Mutations in a minibinder against a DUF627 domain-containing protein

The target was a DUF627 domain-containing protein from Morella rubra.

Target sequence, possibly a single domain of the protein: MLECNRALAALQRGNHTKALKLIKESISRHSSDNISNHGSAILHRALGDIHFKTAALIVDSNTKCKHLNHAAEAARQALAFSKKSIPLALFHAKVLFELAAIHDDNKGYQEVIQECERALMIEDPTDPIKDSIFEEDIIRRTHRSFDPRISD

Starting binder sequence: PEDEREELRELLRFFRRLFENDGDPEDEGFRELLERLDESEARDDSDDEEAQLELRRYVLRYLAQKLARKIERRR

Folding the sequences together gives this model.
């Protein structure tokens, strides 16, 4: 999960290539290690976020759509590991909507509607992103509490 | 927390621009979304998980309903 934060930090600095490289390496490494469904959902969500934010900077429709398609695939992968996440479902719907809007395609709009309706039917939703961030934050706070001198 | 509310606000602005071209000044659903977001911000309920989930459900509901009407109008 530290790799996810490093990739998102690189994205925040505008280094989209480094962010993409870091997250892809993290996914490949953890795919071999059979990490939890929770962790896999987070990694693929981060990959989707990197592609989505990259697409926002691109003017060329063809290149923009390639990144949005990658974001949609990443969202589907994240949902395969955490199907009951409403935040993931909303991200997926957001990406699908951007694609549908570029093509102005009723079939694309139907796909957005279907994802929204699926998400609205979810009972007892999960949030792997919040749960993982919370767990990592607790671990980091506990570690810092043992060594408060480092933060100075 | 604040980042999630900013993402919802940006998403709503994006929807507003796209759907303004429909020429429907009486989009009460969009106005209700903005009011709910403003109320959530005023309450500062970013740590209230159920409140944040309900905001997302409202966005999902609005989006589905708006797009269904868009498709219907094209028939």
């Amino acid at each position: 999960m530290l790799e996810c934060n490093r990739a998102l930090a690189a994205l925040q600095r505008g280094n989209h290539t480094k962010a993409l490289k870091l997250i892809k390496e993290s996914i490949s490494r953890h795919s071999s290690d059979n990490i939890s469904n929770h962790g896999s959902a987070i990694l693929h969500r981060a990959l989707g976020d990197i592609h989505f934010k990259t697409a926002a900077l691109i003017v060329d429709s063809n290149t923009k759509c390639k990144h949005l398609n990658h974001a949609a695939e990443a969202a589907r992968q994240a949902l395969a590991f955490s199907k009951k996440s409403i935040p993931l479902a909303l991200f997926h719907a957001k990406v699908l909507f951007e694609l549908a809007a570029i093509h102005d395609d009723n079939k694309g709009y139907q796909e957005v509607i279907q994802e929204c309706e699926r998400a609205l039917m979810i009972e007892d939703p999960t949030d792997p992103i919040k749960d993982s961030i919370f767990e990592e934050d607790i671990i980091r706070r506990t570690h810092r509490s043992f060594d408060p001198r480092i933060s100075d | 927390p604040e980042d999630e509310r900013e993402e919802l606000r940006e998403l709503l602005r994006f929807f507003r621009r796209l759907f303004e071209n429909d020429g429907d000044p009486e989009d009460e659903g969009f106005r209700e979304l903005l009011e709910r977001l403003d109320e959530s911000e005023a309450r500062d309920d970013s740590d209230d998980e159920e409140a944040q989930l309900e905001l997302r459900r409202y966005v999902l509901r609005y989006l589905a309903q708006k797009l269904a009407r868009k498709i219907e109008r094209r028939r």

All structures and all changes in binding described here were computed, and none was measured.

The first step introduced R61K and K70S into the binder. R61 had only grazed target L120, while K70 had rested against target Y109. Predicted affinity decreased, and the starting sequence remained the working design. K61 settled against L120, but S70 made no lasting contact, and binder L60 and R74 lost their links to target A119 and the D104 backbone, respectively. Serine may have been too short to cover the tyrosine ring as lysine had.

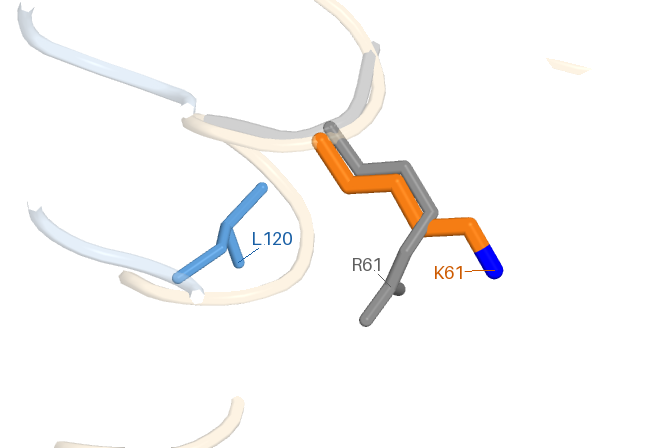
R61K beside target L120, with the old side chain in gray, the new one in orange and the target in blue. The close-ups each come from a single predicted structure, whose polar contacts are dashed; only those that persist from model to model count as bonds in the text.

The second step combined D47E, in a binder loop free of the target, with R57Y, whose arginine had touched target I86 and L120. Predicted affinity was essentially unchanged, and neither mutation was kept. E47 stayed out of contact and Y57 met the same two residues, suggesting that a ring could stand in for the nonpolar stem of arginine.

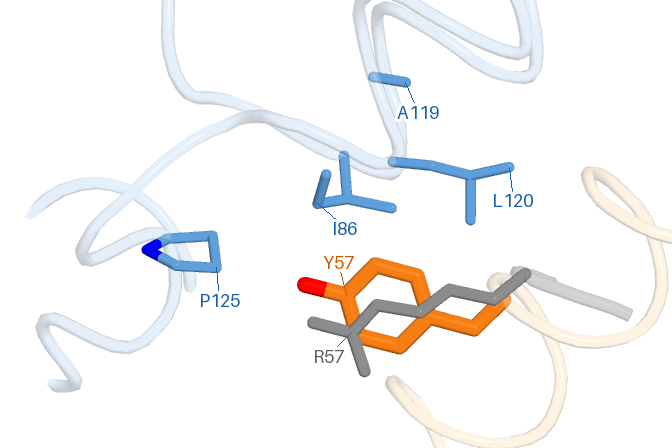
R57Y with target I86, A119, L120 and P125.

Next came L18F and L67F. Both leucines had touched target F97, and L67 had also lain against Y109, V112 and I113. The pair was computed to be unfavorable and was dropped. Both phenylalanines retained those partners and F18 added target A101, but binder L63 parted from target V112. Extra bulk at either site may have disturbed the neighboring packing.

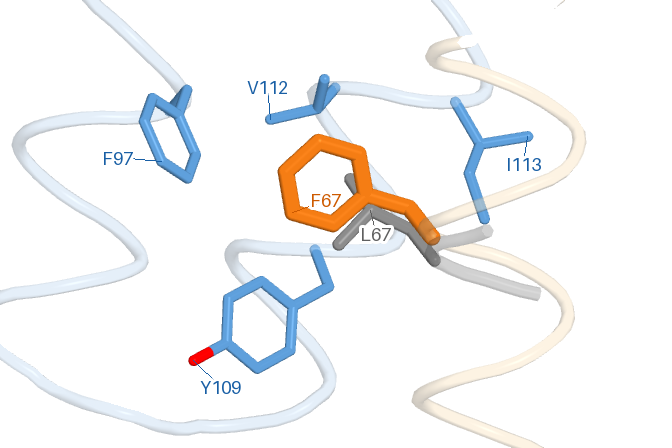
L67F with target F97, Y109, V112 and I113.

R57I and L60W both fell in the binder's third helix, where R57 had met target I86 and L120, and L60 had sat among target L90, C116, A119 and L120. Predicted affinity decreased sharply, and the working design stood. The variant could not be placed reliably on the target, so its contacts were unknown. Tryptophan was plausibly too large for the leucine's site, although R57I may have contributed.

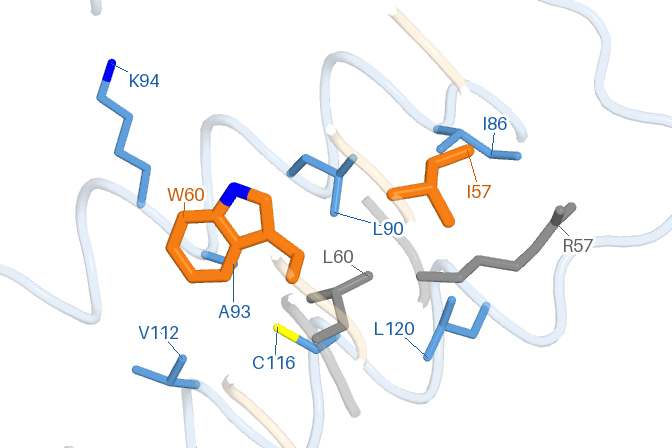
L60W and R57I with target I86, L90, C116, L120 and nearby residues.

The fifth step paired E4D with L63F. E4 had formed a salt bridge with target K130, and L63 had contacted target F97, V112 and C116. The change was computed to be neutral and was not retained. The shorter D4 lost the bridge, while F63 kept the leucine's partners and added target A93. Either both mutations were tolerated or their effects canceled.

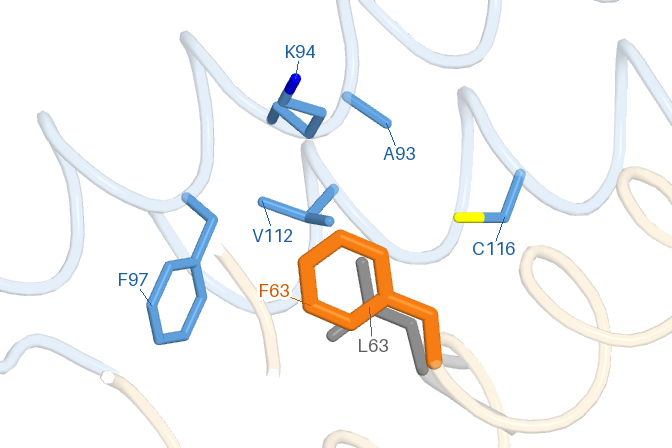
L63F with target A93, K94, F97, V112 and C116.

F15V and L63E then altered two binder residues that had shared target F97, with L63 also reaching V112 and C116. This was computed to be strongly unfavorable and was discarded. No dependable binding arrangement emerged. Burying a carboxylate among nonpolar groups was a likely cost, though its effect could not be separated from the loss of the F15 ring.

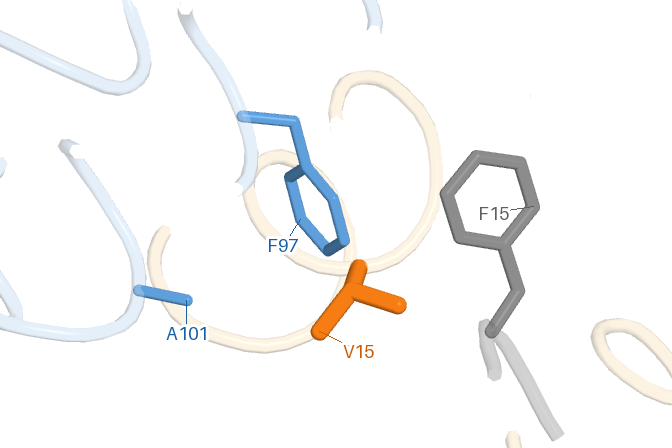
F15V, overlaid on the working design's pose, with target F97 and A101.

The seventh step applied E4Q to the partner of target K130, and L60R to the leucine surrounded by target L90, C116, A119 and L120. A large decrease in predicted affinity followed, and neither was kept. The modelled complex was too uncertain to assign contacts. Because losing the E4 bridge had been tolerated earlier, the long, charged arginine in a hydrophobic site was the likelier cause.

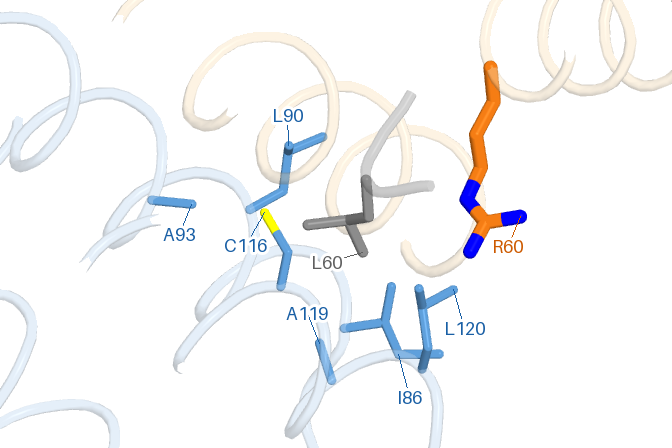
L60R, superimposed on the working design's pose, with target I86, L90, A93, C116, A119 and L120.

F15M and R56L followed, replacing a phenylalanine that had touched target F97 and an arginine that had lain across target P87 and L90. Predicted affinity decreased, so the pair was set aside. M15 lost regular contact, L56 met target I86 and P87 but not L90, and binder E10 came near the like-charged target D49. The missing aromatic contact or the altered fit at position 56 could have been responsible.

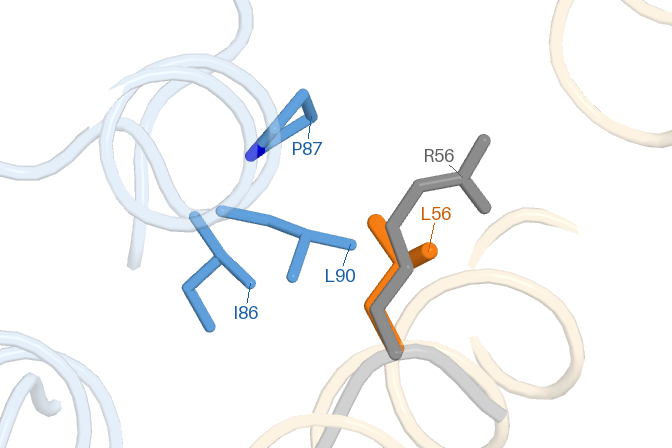
R56L with target I86, P87 and L90.

The ninth step made E4Y and R57Y, where the glutamate had paired with target K130 and the arginine had covered target I86 and L120. Predicted affinity stayed about level, and the working design was unchanged. Y4 did not engage the target, whereas Y57 kept both contacts and hydrogen-bonded to the backbone of target I122. Binder L11 and F15 also gained target L90 and K94, respectively, but these additions brought no evident net benefit.

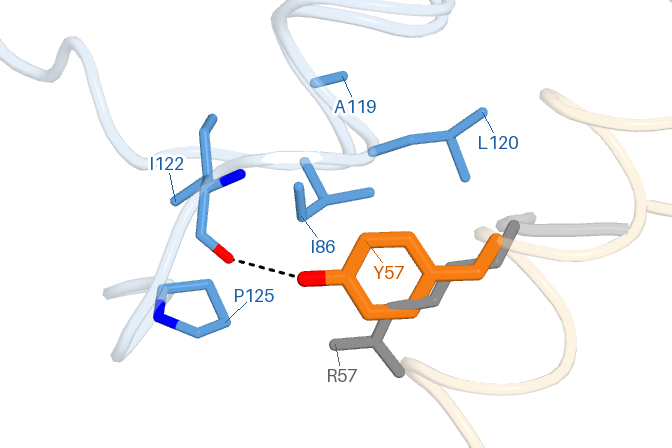
R57Y with target I86, A119, L120, I122 and P125.

L67T and I71V came next. L67 had contacted target F97, Y109, V112 and I113, and I71 had contacted target N106, Y109 and Q110. The pair was computed to be neutral and was not carried forward. T67 gave up only F97, while V71 retained only Y109. New contacts from binder L11, L63 and R74 to target L90, A93 and D104, respectively, may have compensated for the smaller side chains.

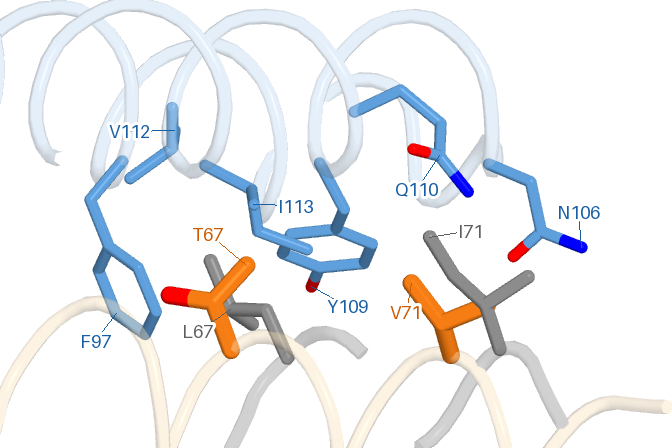
L67T and I71V with target F97, N106, Y109, Q110, V112 and I113.

The eleventh step combined R56I, at the arginine over target P87 and L90, with R75N, at the binder's unengaged C-terminus. Predicted affinity increased, and this variant became the working design. I56 reached target I86 while keeping P87 and L90, and N75 just brushed target N106. Among other shifts, binder E4 hydrogen-bonded to target H38 and binder L11 gained L90, while binder F14, R57 and L60 left target F97, I86 and A119, respectively. Isoleucine covered this hydrophobic patch more fully than leucine had, a plausible source of the gain, although R56I was never tested alone.

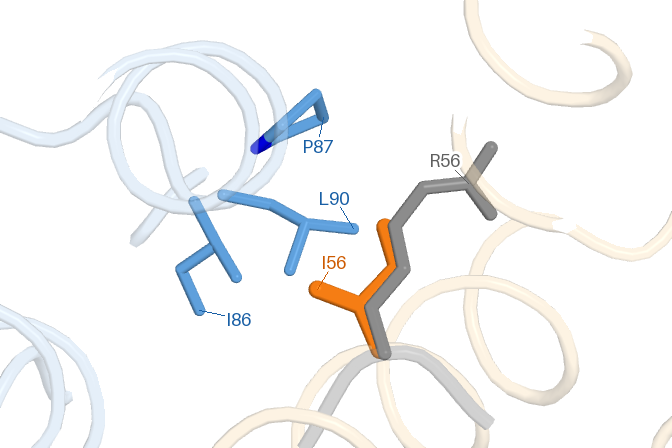
R56I with target I86, P87 and L90.

On this background, D3A removed a side chain that had hydrogen-bonded to target N5, and K66V replaced one with no regular partner. There was no appreciable change in predicted affinity, and neither was adopted. Neither new residue engaged the target, and binder F14 lost a contact with target F52. The hydrogen bond thus appeared dispensable.

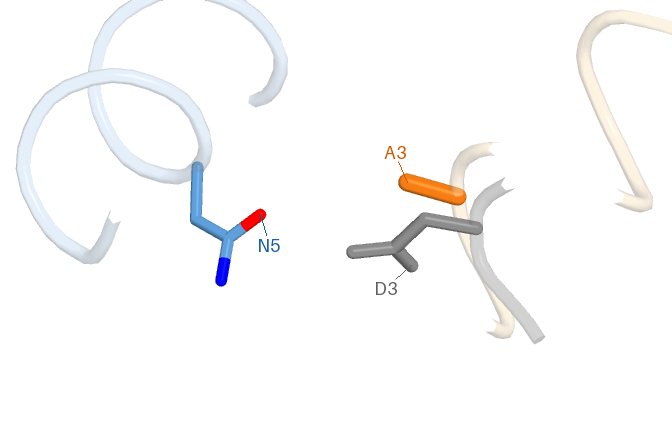
D3A with target N5.

The thirteenth step joined D44N, in a noncontacting binder loop, to L67G, at the leucine lodged against target F97, Y109, V112 and I113. The result was computed to be highly unfavorable and was rejected. N44 remained free, G67 only skimmed Y109 and I113, and the binder shifted, losing contacts with target H38, F91 and V112. Glycine probably left a cavity and weakened the helix, whereas threonine had preserved enough side chain to occupy the site.

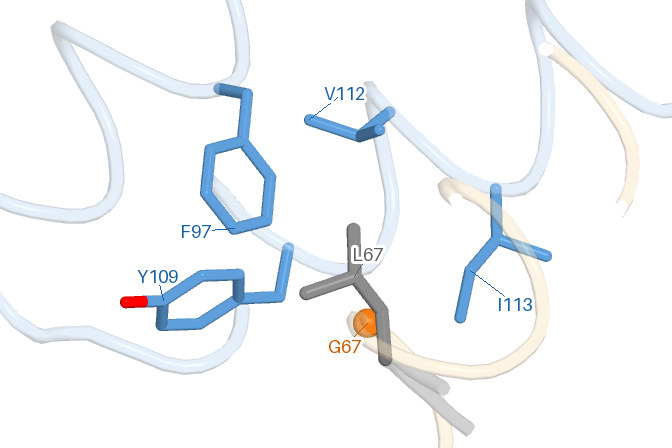
L67G with target F97, Y109, V112 and I113.

I56M and R57Y were then made together. I56 had spanned target I86, P87 and L90, and R57 had by now touched only target L120. Predicted affinity held steady, and the working design stayed as it was. M56 kept the isoleucine's partners, Y57 added I86, and binder L60 regained target A119. Methionine seemed to offer an equivalent nonpolar cover for the patch.

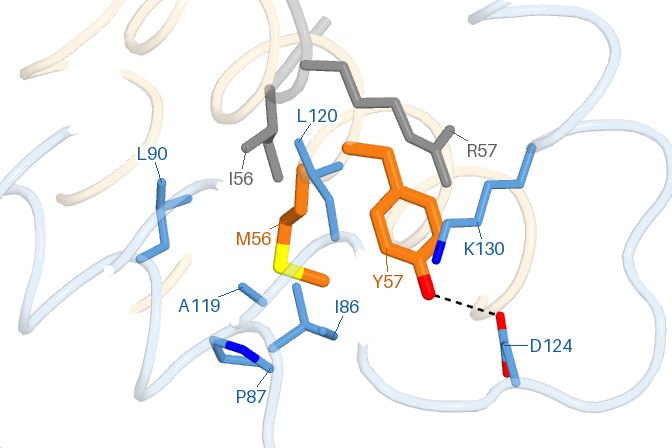
R57Y and I56M with target I86, P87, L90, A119, L120 and nearby residues.

E4V and L11E changed the binder's first helix, where E4 had hydrogen-bonded to target H38 and L11 had nestled against target L90, F91 and K94. The pair was computed to be unfavorable and was not kept. V4 made only glancing contact with target I129. E11 formed salt bridges with target R45 and K94 but lost L90 and F91. The new ion pairs may not have repaid the lost hydrophobic contact and the cost of desolvating a charge, though E4V could have played a part.

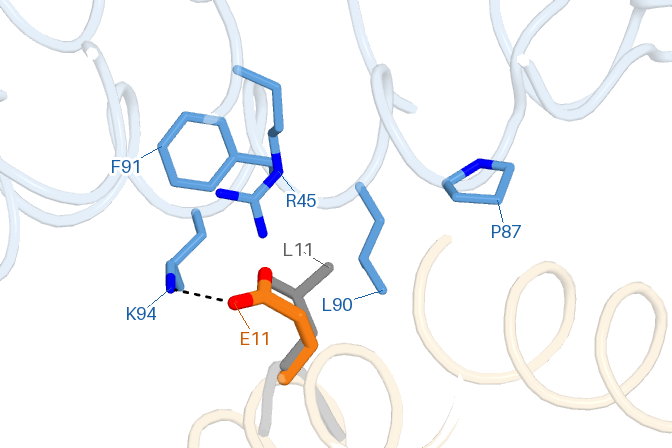
L11E with target R45, P87, L90, F91 and K94.

The sixteenth step made R5K in the binder's first helix and F30Y in its second, where neither original residue had consistently touched the target. Predicted affinity increased, and both mutations entered the working design. K5 and Y30 likewise lacked lasting partners on the target, so the contacts did not explain the gain.

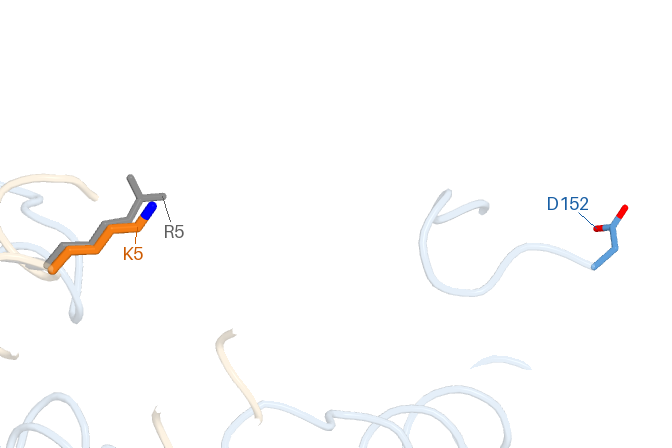
R5K with target D152.

This last variant, carrying R5K, F30Y, R56I and R75N, was the best overall, with higher predicted affinity than the start and a confidently modelled interface.

Final binder sequence: PEDEKEELRELLRFFRRLFENDGDPEDEGYRELLERLDESEARDDSDDEEAQLELIRYVLRYLAQKLARKIERRN

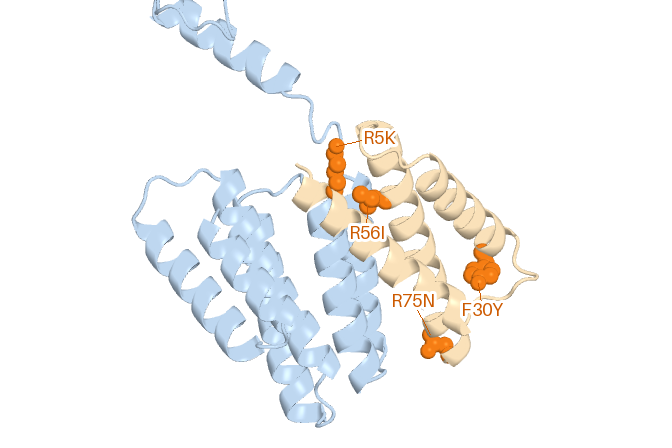
The final complex, with the target in pale blue, the binder in pale orange and side chains that differ from the start as orange spheres.

Taken together, the predictions favored a largely hydrophobic face built from two binder helices. On the third helix, I56 covered target I86, P87 and L90, L60 met target L90, C116 and L120, and L63 and L67 extended the contact across target F97, Y109, V112 and I113. Medium-sized nonpolar side chains suited these sites, although methionine at 56, phenylalanine at 63 and threonine at 67 appeared tolerable. On the first helix, the favored designs kept leucine at 11 and phenylalanine at 15, against target L90 and K94. Binder K70 and I71 flanked target Y109, and binder R74 formed a salt bridge with target D104, whereas the polar contacts of binder positions 3 and 4 seemed to matter little.

Because all mutations came in pairs, the individual preferences remained inferences. With that limit, the predictions argued against acidic residues at binder positions 11 and 63, tryptophan or arginine at 60, glycine at 67, phenylalanine at both 18 and 67, and the loss of either the ring at 15 or the long side chain at 70.